# Binding the helical face of an ArnR1-like winged helix domain

A helical surface that mixes exposed hydrophobic side chains with charged ones poses a problem of chemical matching: a binder has to cover the greasy parts without stranding the charges. The target here was the ArnR1-like winged helix-turn-helix domain-containing protein from unclassified Theionarchaea, possibly a single domain of it. All structures and binding effects described here were computed, and none were measured.

Target sequence: MVTEDDFFQVLGAKDTMKILEYLNQHGGGFYTDLTEVTNTFTVNMRLRELLLFNLIQDHELENGEKWYSLTEKGQQIVELMKDLVKLVGRCSNG

Starting minibinder, 66 residues: SESRLARERLEAIRELFGVSEEEGKKILASILKGAGVSDEAIRRVLKEYLNMDEEDVDTIMRYVNQ

A model of the two together, with the target as the first chain:
Amino acid sequence: MVTEDDFFQVLGAKDTMKILEYLNQHGGGFYTDLTEVTNTFTVNMRLRELLLFNLIQDHELENGEKWYSLTEKGQQIVELMKDLVKLVGRCSNG
Amino acid sequence: SESRLARERLEAIRELFGVSEEEGKKILASILKGAGVSDEAIRRVLKEYLNMDEEDVDTIMRYVNQ
Repeated sequence: MVTEDDFFQVLGAKDTMKILEYLNQHGGGFYTDLTEVTNTFTVNMRLRELLLFNLIQDHELENGEKWYSLTEKGQQIVELMKDLVKLVGRCSNG
Repeated sequence: SESRLARERLEAIRELFGVSEEEGKKILASILKGAGVSDEAIRRVLKEYLNMDEEDVDTIMRYVNQ
């Protein structure tokens, strides 16, 4: 069972936005690309959670590698994050 | 204005997740936290742009930092 608290915890986790932003910038990524953004332990946990919440999707290639990309919902979250960070810059520019 | 932009983003969050205003504020703060924004800057957004009093801001920041 997934609660609102579990979802908020994932969004606030240090590397969640790094992974989402990477996928947005590059139009997707392989597992090994993501392990360079953070570490293997974190990537394994975050990918499971992000798939569960439908923020990313996967596609398995012929060679067995998985390609991860943002869903529409995941794209909207990245855009919200970018807009909110810009807003913070205006606030703290003193 | 920055206050209008902040409210627009809050409403976008609420529509995307189908949540109350209070839950939307938690999500907004969580997104900023996950993006690496300092707690002080998050507090200013909540207080200055979303017109929250200090007590309500403290509640959200405790939630985000647990």

In the starting model, binder helices 1 and 2 lay against a hydrophobic stretch of the target running from I77 to V88. Binder helices 2 and 4 met target F8, near the acidic E4 and D5, and helix 3 reached target C91. Each trial mutated the current lead, meaning the best binder so far, which was initially the starting design.

## The hydrophobic face and the turn at target G12

Trial 1 changed A to L at position 12 and L to A at position 32, and the variant was predicted to bind worse. Binder L32 had rested against target L84 and V88, whereas alanine only grazed L84. The new L12 merely brushed target Q76. Lost hydrophobic coverage was a plausible cause, despite some new packing by binder I31 and A41.

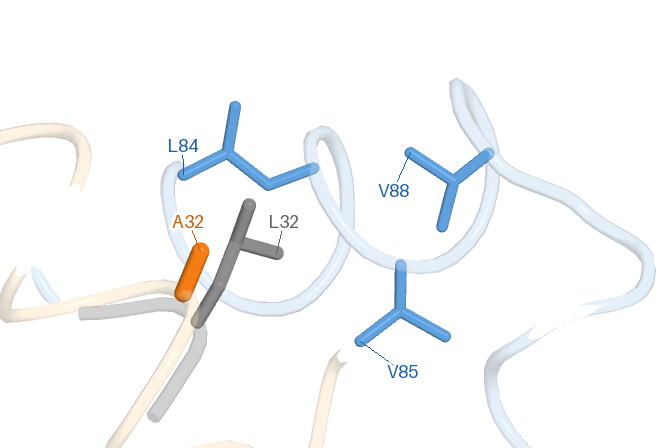
L to A at binder position 32 beside target L84, V85 and V88, with the old side chain gray, the new one orange and the target's residues blue. In every panel, a dashed line is a polar contact in that particular model; some don't hold up in repeat predictions, and the text doesn't count them.

Trial 2 changed F to W at position 17 and G to Q at position 34. Relative to the current lead, this made a far poorer predicted binder, with no reliable placement on the target. Binder F17 had fitted among target F7, K73 and I77, and G34 had skimmed target L11 through K14. Either larger residue may have lacked room.

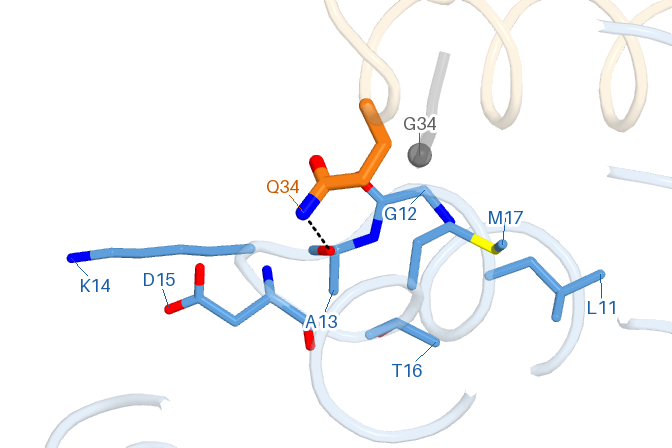
G to Q at binder position 34, with target L11 through M17.

Trial 3 changed I to V at position 13, E to Q at position 23 and I to E at position 27. The modeling suggested much looser binding and settled on no trustworthy complex. Binder I13 had touched target L80, while E23 and I27 had flanked target F8. A carboxylate at 27, against an aromatic ring and near acidic residues, was one possible culprit.

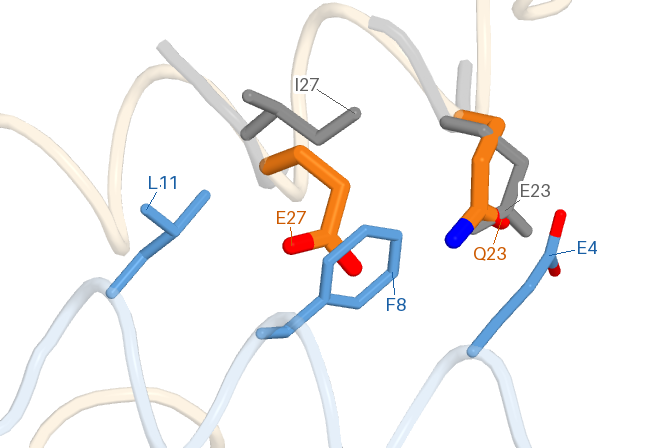
I to E at binder position 27 and E to Q at 23, laid onto the earlier pose, with target E4, F8 and L11.

Trial 4 changed L to F at position 16, G to L at position 34 and E to W at position 48. Predicted binding was far worse, again without a dependable pose. Binder L16 had lain against target K73 and Q76, and E48 had made no lasting contact. Sharing this outcome with trial 2 cast suspicion on bulk at position 34, though neither trial isolated it.

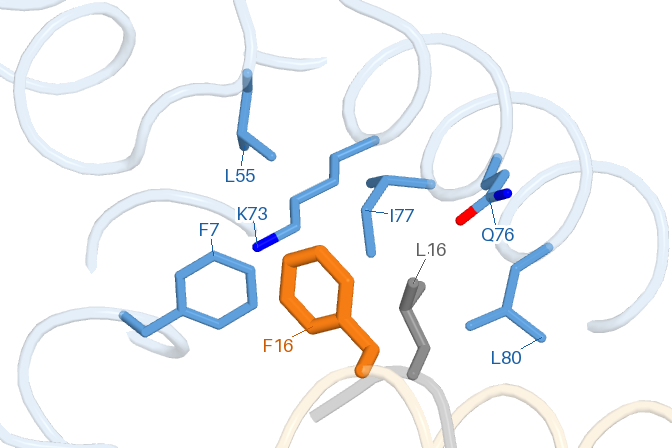
L to F at binder position 16, with target residues including K73, Q76, I77 and L80.

## The flanks of target F7 and F8

Trial 5 changed I to M at position 13 and E to Q at position 23, giving a far poorer predicted binder than the current lead. Q23 replaced a like-charge approach to target E4 with a hydrogen bond, which looked favorable. However, M13 met target L84 instead of L80, and the binder lost contacts with target M17, M81 and C91. The methionine may have disturbed how the helices sat.

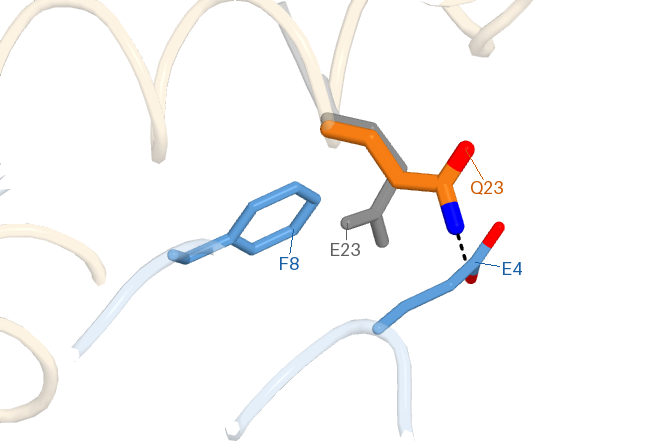
E to Q at binder position 23, with target E4 and F8.

Trial 6 changed F to Y at position 17 and L to E at position 28, and the modeled complex suggested looser binding. Y17 hydrogen-bonded to the backbone of target F53 and reached L55, but left I77. E28 stayed against target L84, placing a charge on a hydrophobic surface. That burial may have outweighed the new hydrogen bond.

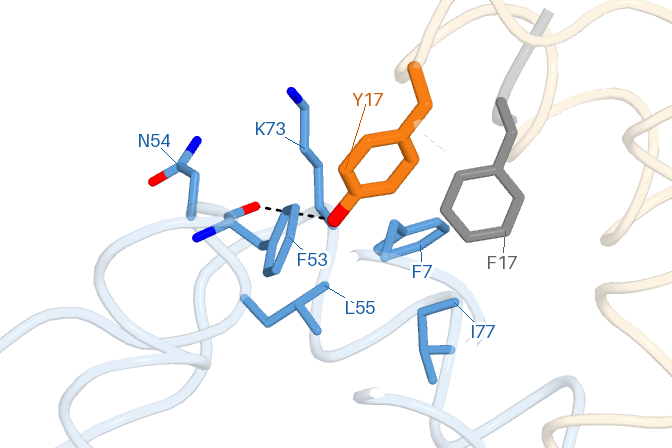
F to Y at binder position 17, with target residues including F7, F53, L55, K73 and I77.

Trial 7 changed E to L at position 23, L to V at position 32 and Y to K at position 63. This variant was predicted to bind worse. L23 lay against target E4 and F8, and K63 gained a salt bridge to target D5. But V32, like the earlier alanine, fell short of target V88, and binder I13 and I31 lost L80 and L84 respectively. Polar gains at the edge apparently could not offset thinner central packing.

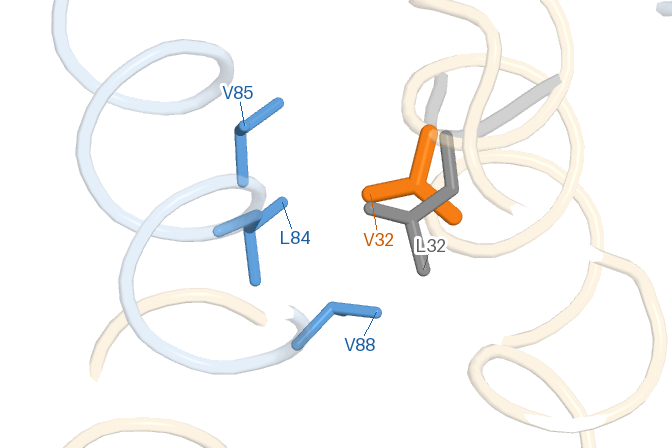
L to V at binder position 32, with target L84, V85 and V88.

## The charged margins

Trial 8 changed E to L at position 2 and S to Q at position 30, giving a predicted binder equivalent to the current lead. L2 kept contact with target R90 but lost L87. Q30 settled against target G12, which serine had only skimmed. These small trades brought no evident net gain, and the starting design stayed.

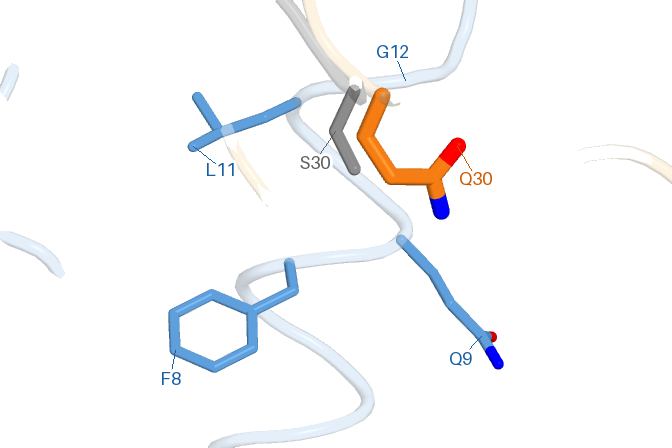
S to Q at binder position 30, with target F8, Q9, L11 and G12.

Trial 9 changed L to E at position 5 and Y to F at position 63, and the model suggested tighter binding. Binder L5 had hardly reached target L87 and R90, whereas E5 formed a salt bridge with R90. F63 kept an aromatic ring against target F8 while shedding the hydroxyl. Either mutation could have helped, and both passed into the new lead.

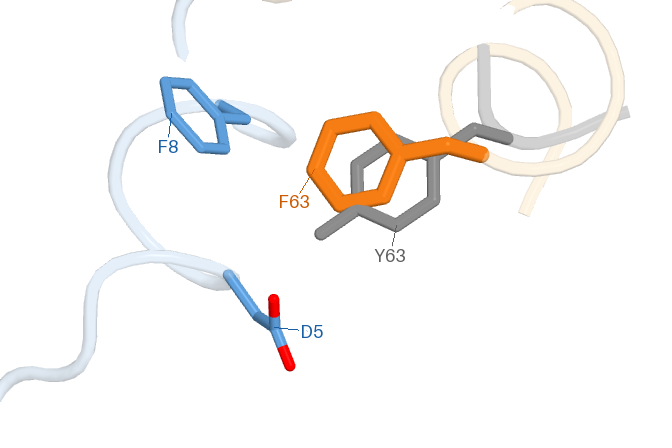
Y to F at binder position 63, with target D5 and F8.

Trial 10 changed R to L at position 9 and E to S at position 23, and this pair was predicted to bind better. L9 gave up the salt bridge to target D83 and contact with L80, but lay against D83 and L84. S23 turned the like-charge approach to target E4 into a hydrogen bond, and binder K26 gained a salt bridge to target D5. Relief of repulsion may have contributed, although Q and L at 23 had appeared in poorer variants. Both mutations were carried forward.

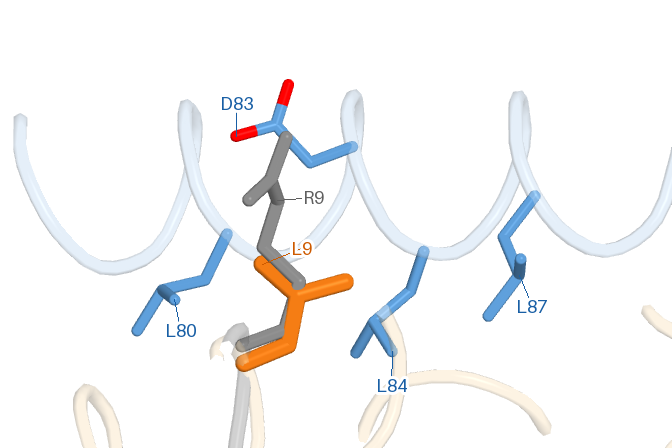
R to L at binder position 9, with target L80, D83, L84 and L87.

## The aromatic patch beneath binder helices 1 and 2

Trial 11 changed F to L at position 17 and S to A at position 30, making a poorer predicted binder than the current lead. L17 kept contact with target F7 and I77, but A30 lost serine's hydrogen bond to the backbone of target F8. The K26 salt bridge to target D5 and the I13 contact with target L80 also disappeared, which may have explained the decline.

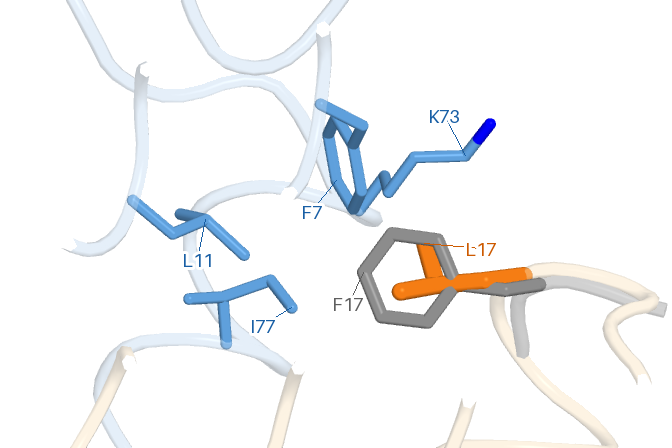
F to L at binder position 17, with target F7, L11, K73 and I77.

Trial 12 again changed F to L at position 17 and S to A at position 30, and added I to A at position 27. The modeled complex suggested tighter binding than the current lead. Both alanines touched target F8, L17 kept F7, and binder L16 reached target I77. The contacts that K26 and I13 had lost in trial 11 survived.

Only position 27 separated these two trials, so its alanine made the difference in this background, perhaps by letting helix 2 sit more comfortably over target F8. All three mutations entered the lead.

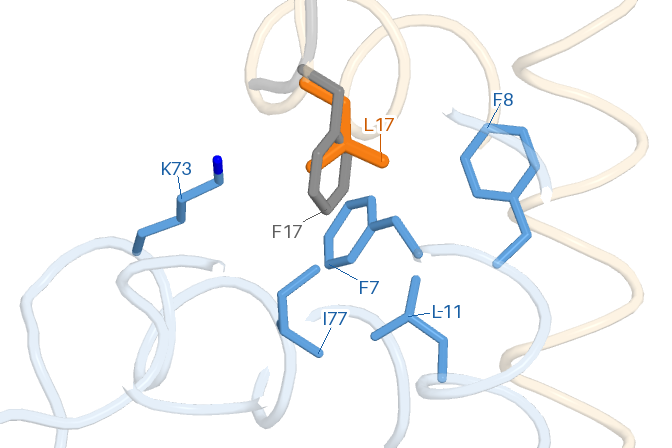
F to L at binder position 17, with target F7, F8, L11, K73 and I77.

Trial 13 changed R to E at position 7, L to R at position 17 and Y to F at position 49. Predicted binding was far worse. Position 7 stayed clear of the target, R17 still met target F7, and F49 still met target C91, so the contacts explained little. Arginine in a hydrophobic niche near target K73 may have been costly.

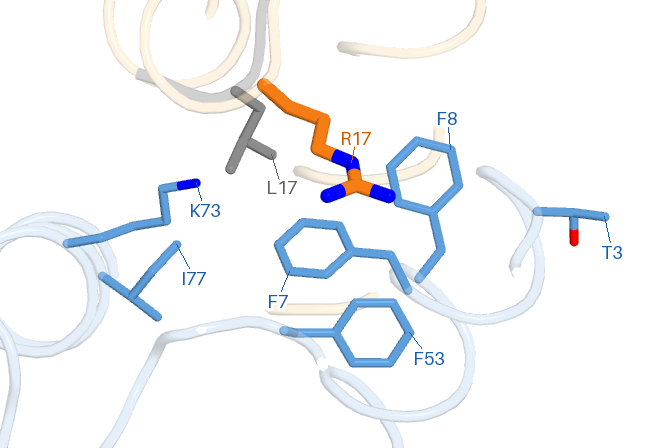
L to R at binder position 17, with target residues including F7, K73 and I77.

## Around the rim of the site

Trial 14 changed K to R at position 26 and A to V at position 41, yielding an equivalent predicted binder. R26 preserved the salt bridge to target D5 and contact with F8, suggesting that either base served. V41 touched target V88 more fully without evident benefit, and the lead was unchanged.

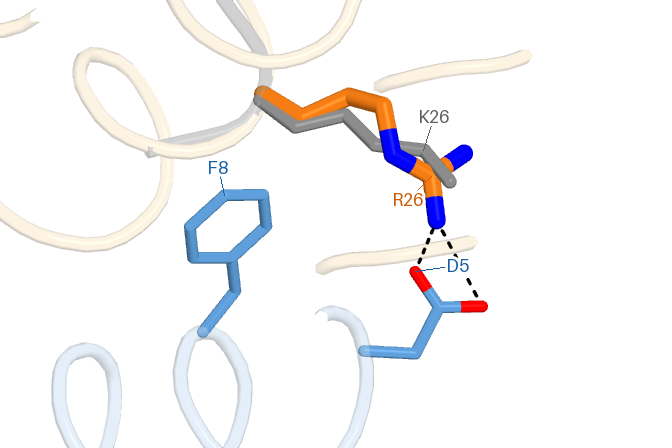
K to R at binder position 26, with target D5 and F8.

Trial 15 changed L to H at position 16, R to N at position 44 and F to S at position 63, and the model suggested looser binding. H16 exchanged target K73 and I77 for L80, and N44 lost a faint contact around target C91. Binder F63 had covered target D5, F8 and Q9, with a backbone hydrogen bond to Q9, whereas serine only grazed D5. Lost coverage at 16 or 63 was the likely cost.

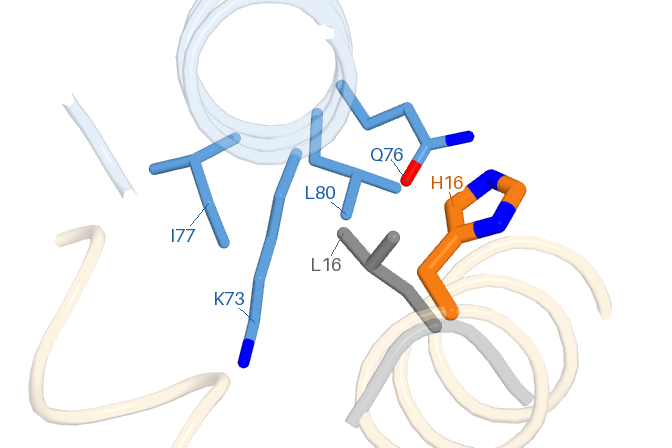
L to H at binder position 16, with target K73, Q76, I77 and L80.

Trial 16 changed E to L at position 5 and R to K at position 44. The variant was predicted to bind about the same and was not retained. L5 kept target L87 but lost the salt bridge to R90, while K44 remained marginal near target C91. That exposed bridge therefore seemed dispensable in this background.

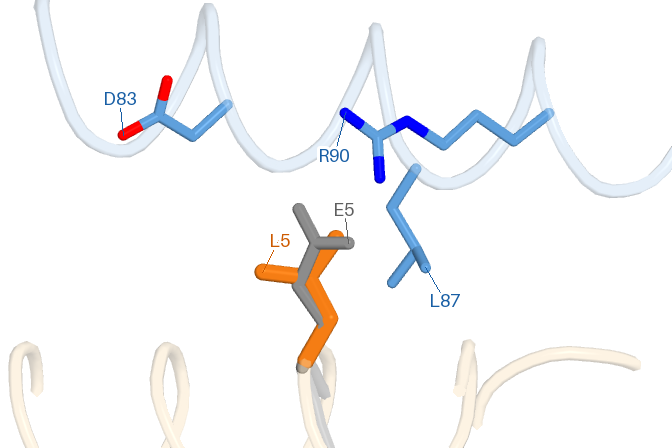
E to L at binder position 5, with target D83, L87 and R90.

Trial 17 changed L to Q at position 16, A to Y at position 30 and G to Y at position 34, making a far poorer predicted binder. Q16 lost target K73, and Y30 extended to target G12. Y34 hydrogen-bonded to target K18 and E21, but the backbone hydrogen bond from G34 to target G12 vanished. Binder A27, I31 and A35 also lost contacts, as though the tyrosines had wedged helix 2 away.

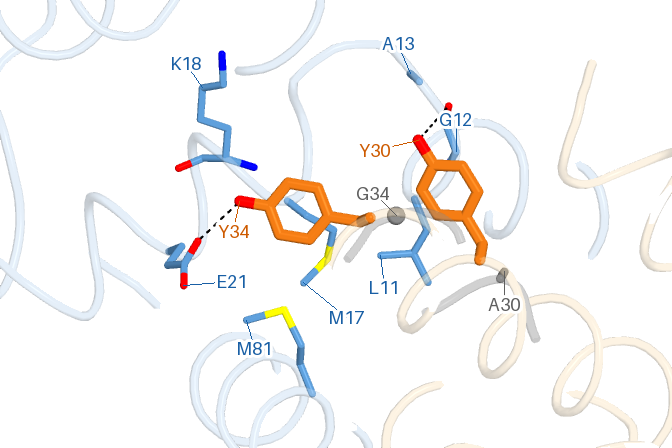
G to Y at binder position 34 and A to Y at 30, with target residues including G12, M17, K18, E21 and M81.

## What the target wants

The best design came from trial 12 and combined the mutations of trials 9, 10 and 12. It was predicted to bind far better than the start, through a confidently modeled interface.

Final sequence: SESREARELLEAIRELLGVSEESGKKALAAILKGAGVSDEAIRRVLKEYLNMDEEDVDTIMRFVNQ

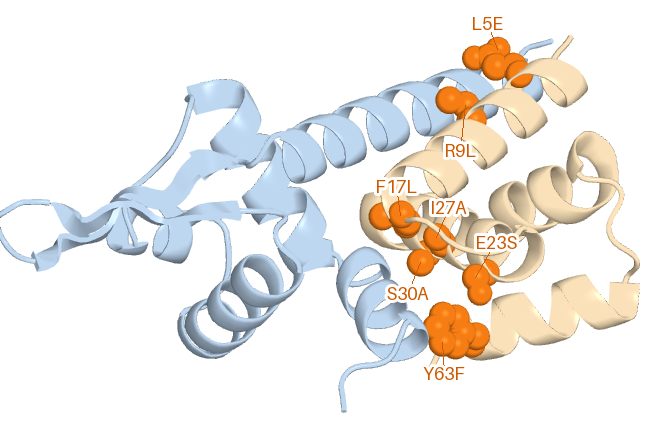
The whole final complex, with the target pale blue, the binder pale orange and side chains that differ from the start as orange spheres.

The predictions favored continuous hydrophobic coverage of target L80, M81, L84 and V88 by binder L9, I13, L28, I31, L32, A35 and V37. They also favored leucines at 16 and 17 by target I77 and F7. Around target F8, the preferred arrangement was alanine at 27 and 30 together with phenylalanine at 63, and glycine at 34 allowed a close backbone approach to target G12. At the acidic edge, the predictions favored serine at 23 facing target E4, with lysine or arginine at 26 facing D5. The salt bridge to target R90 appeared optional.

The predictions argued against a larger residue at 34, a shorter one at 32, or charges at 17, 27 and 28. These mutations always came with others, so each warning remained an inference. New hydrogen bonds and salt bridges did not rescue variants that lost hydrophobic fit.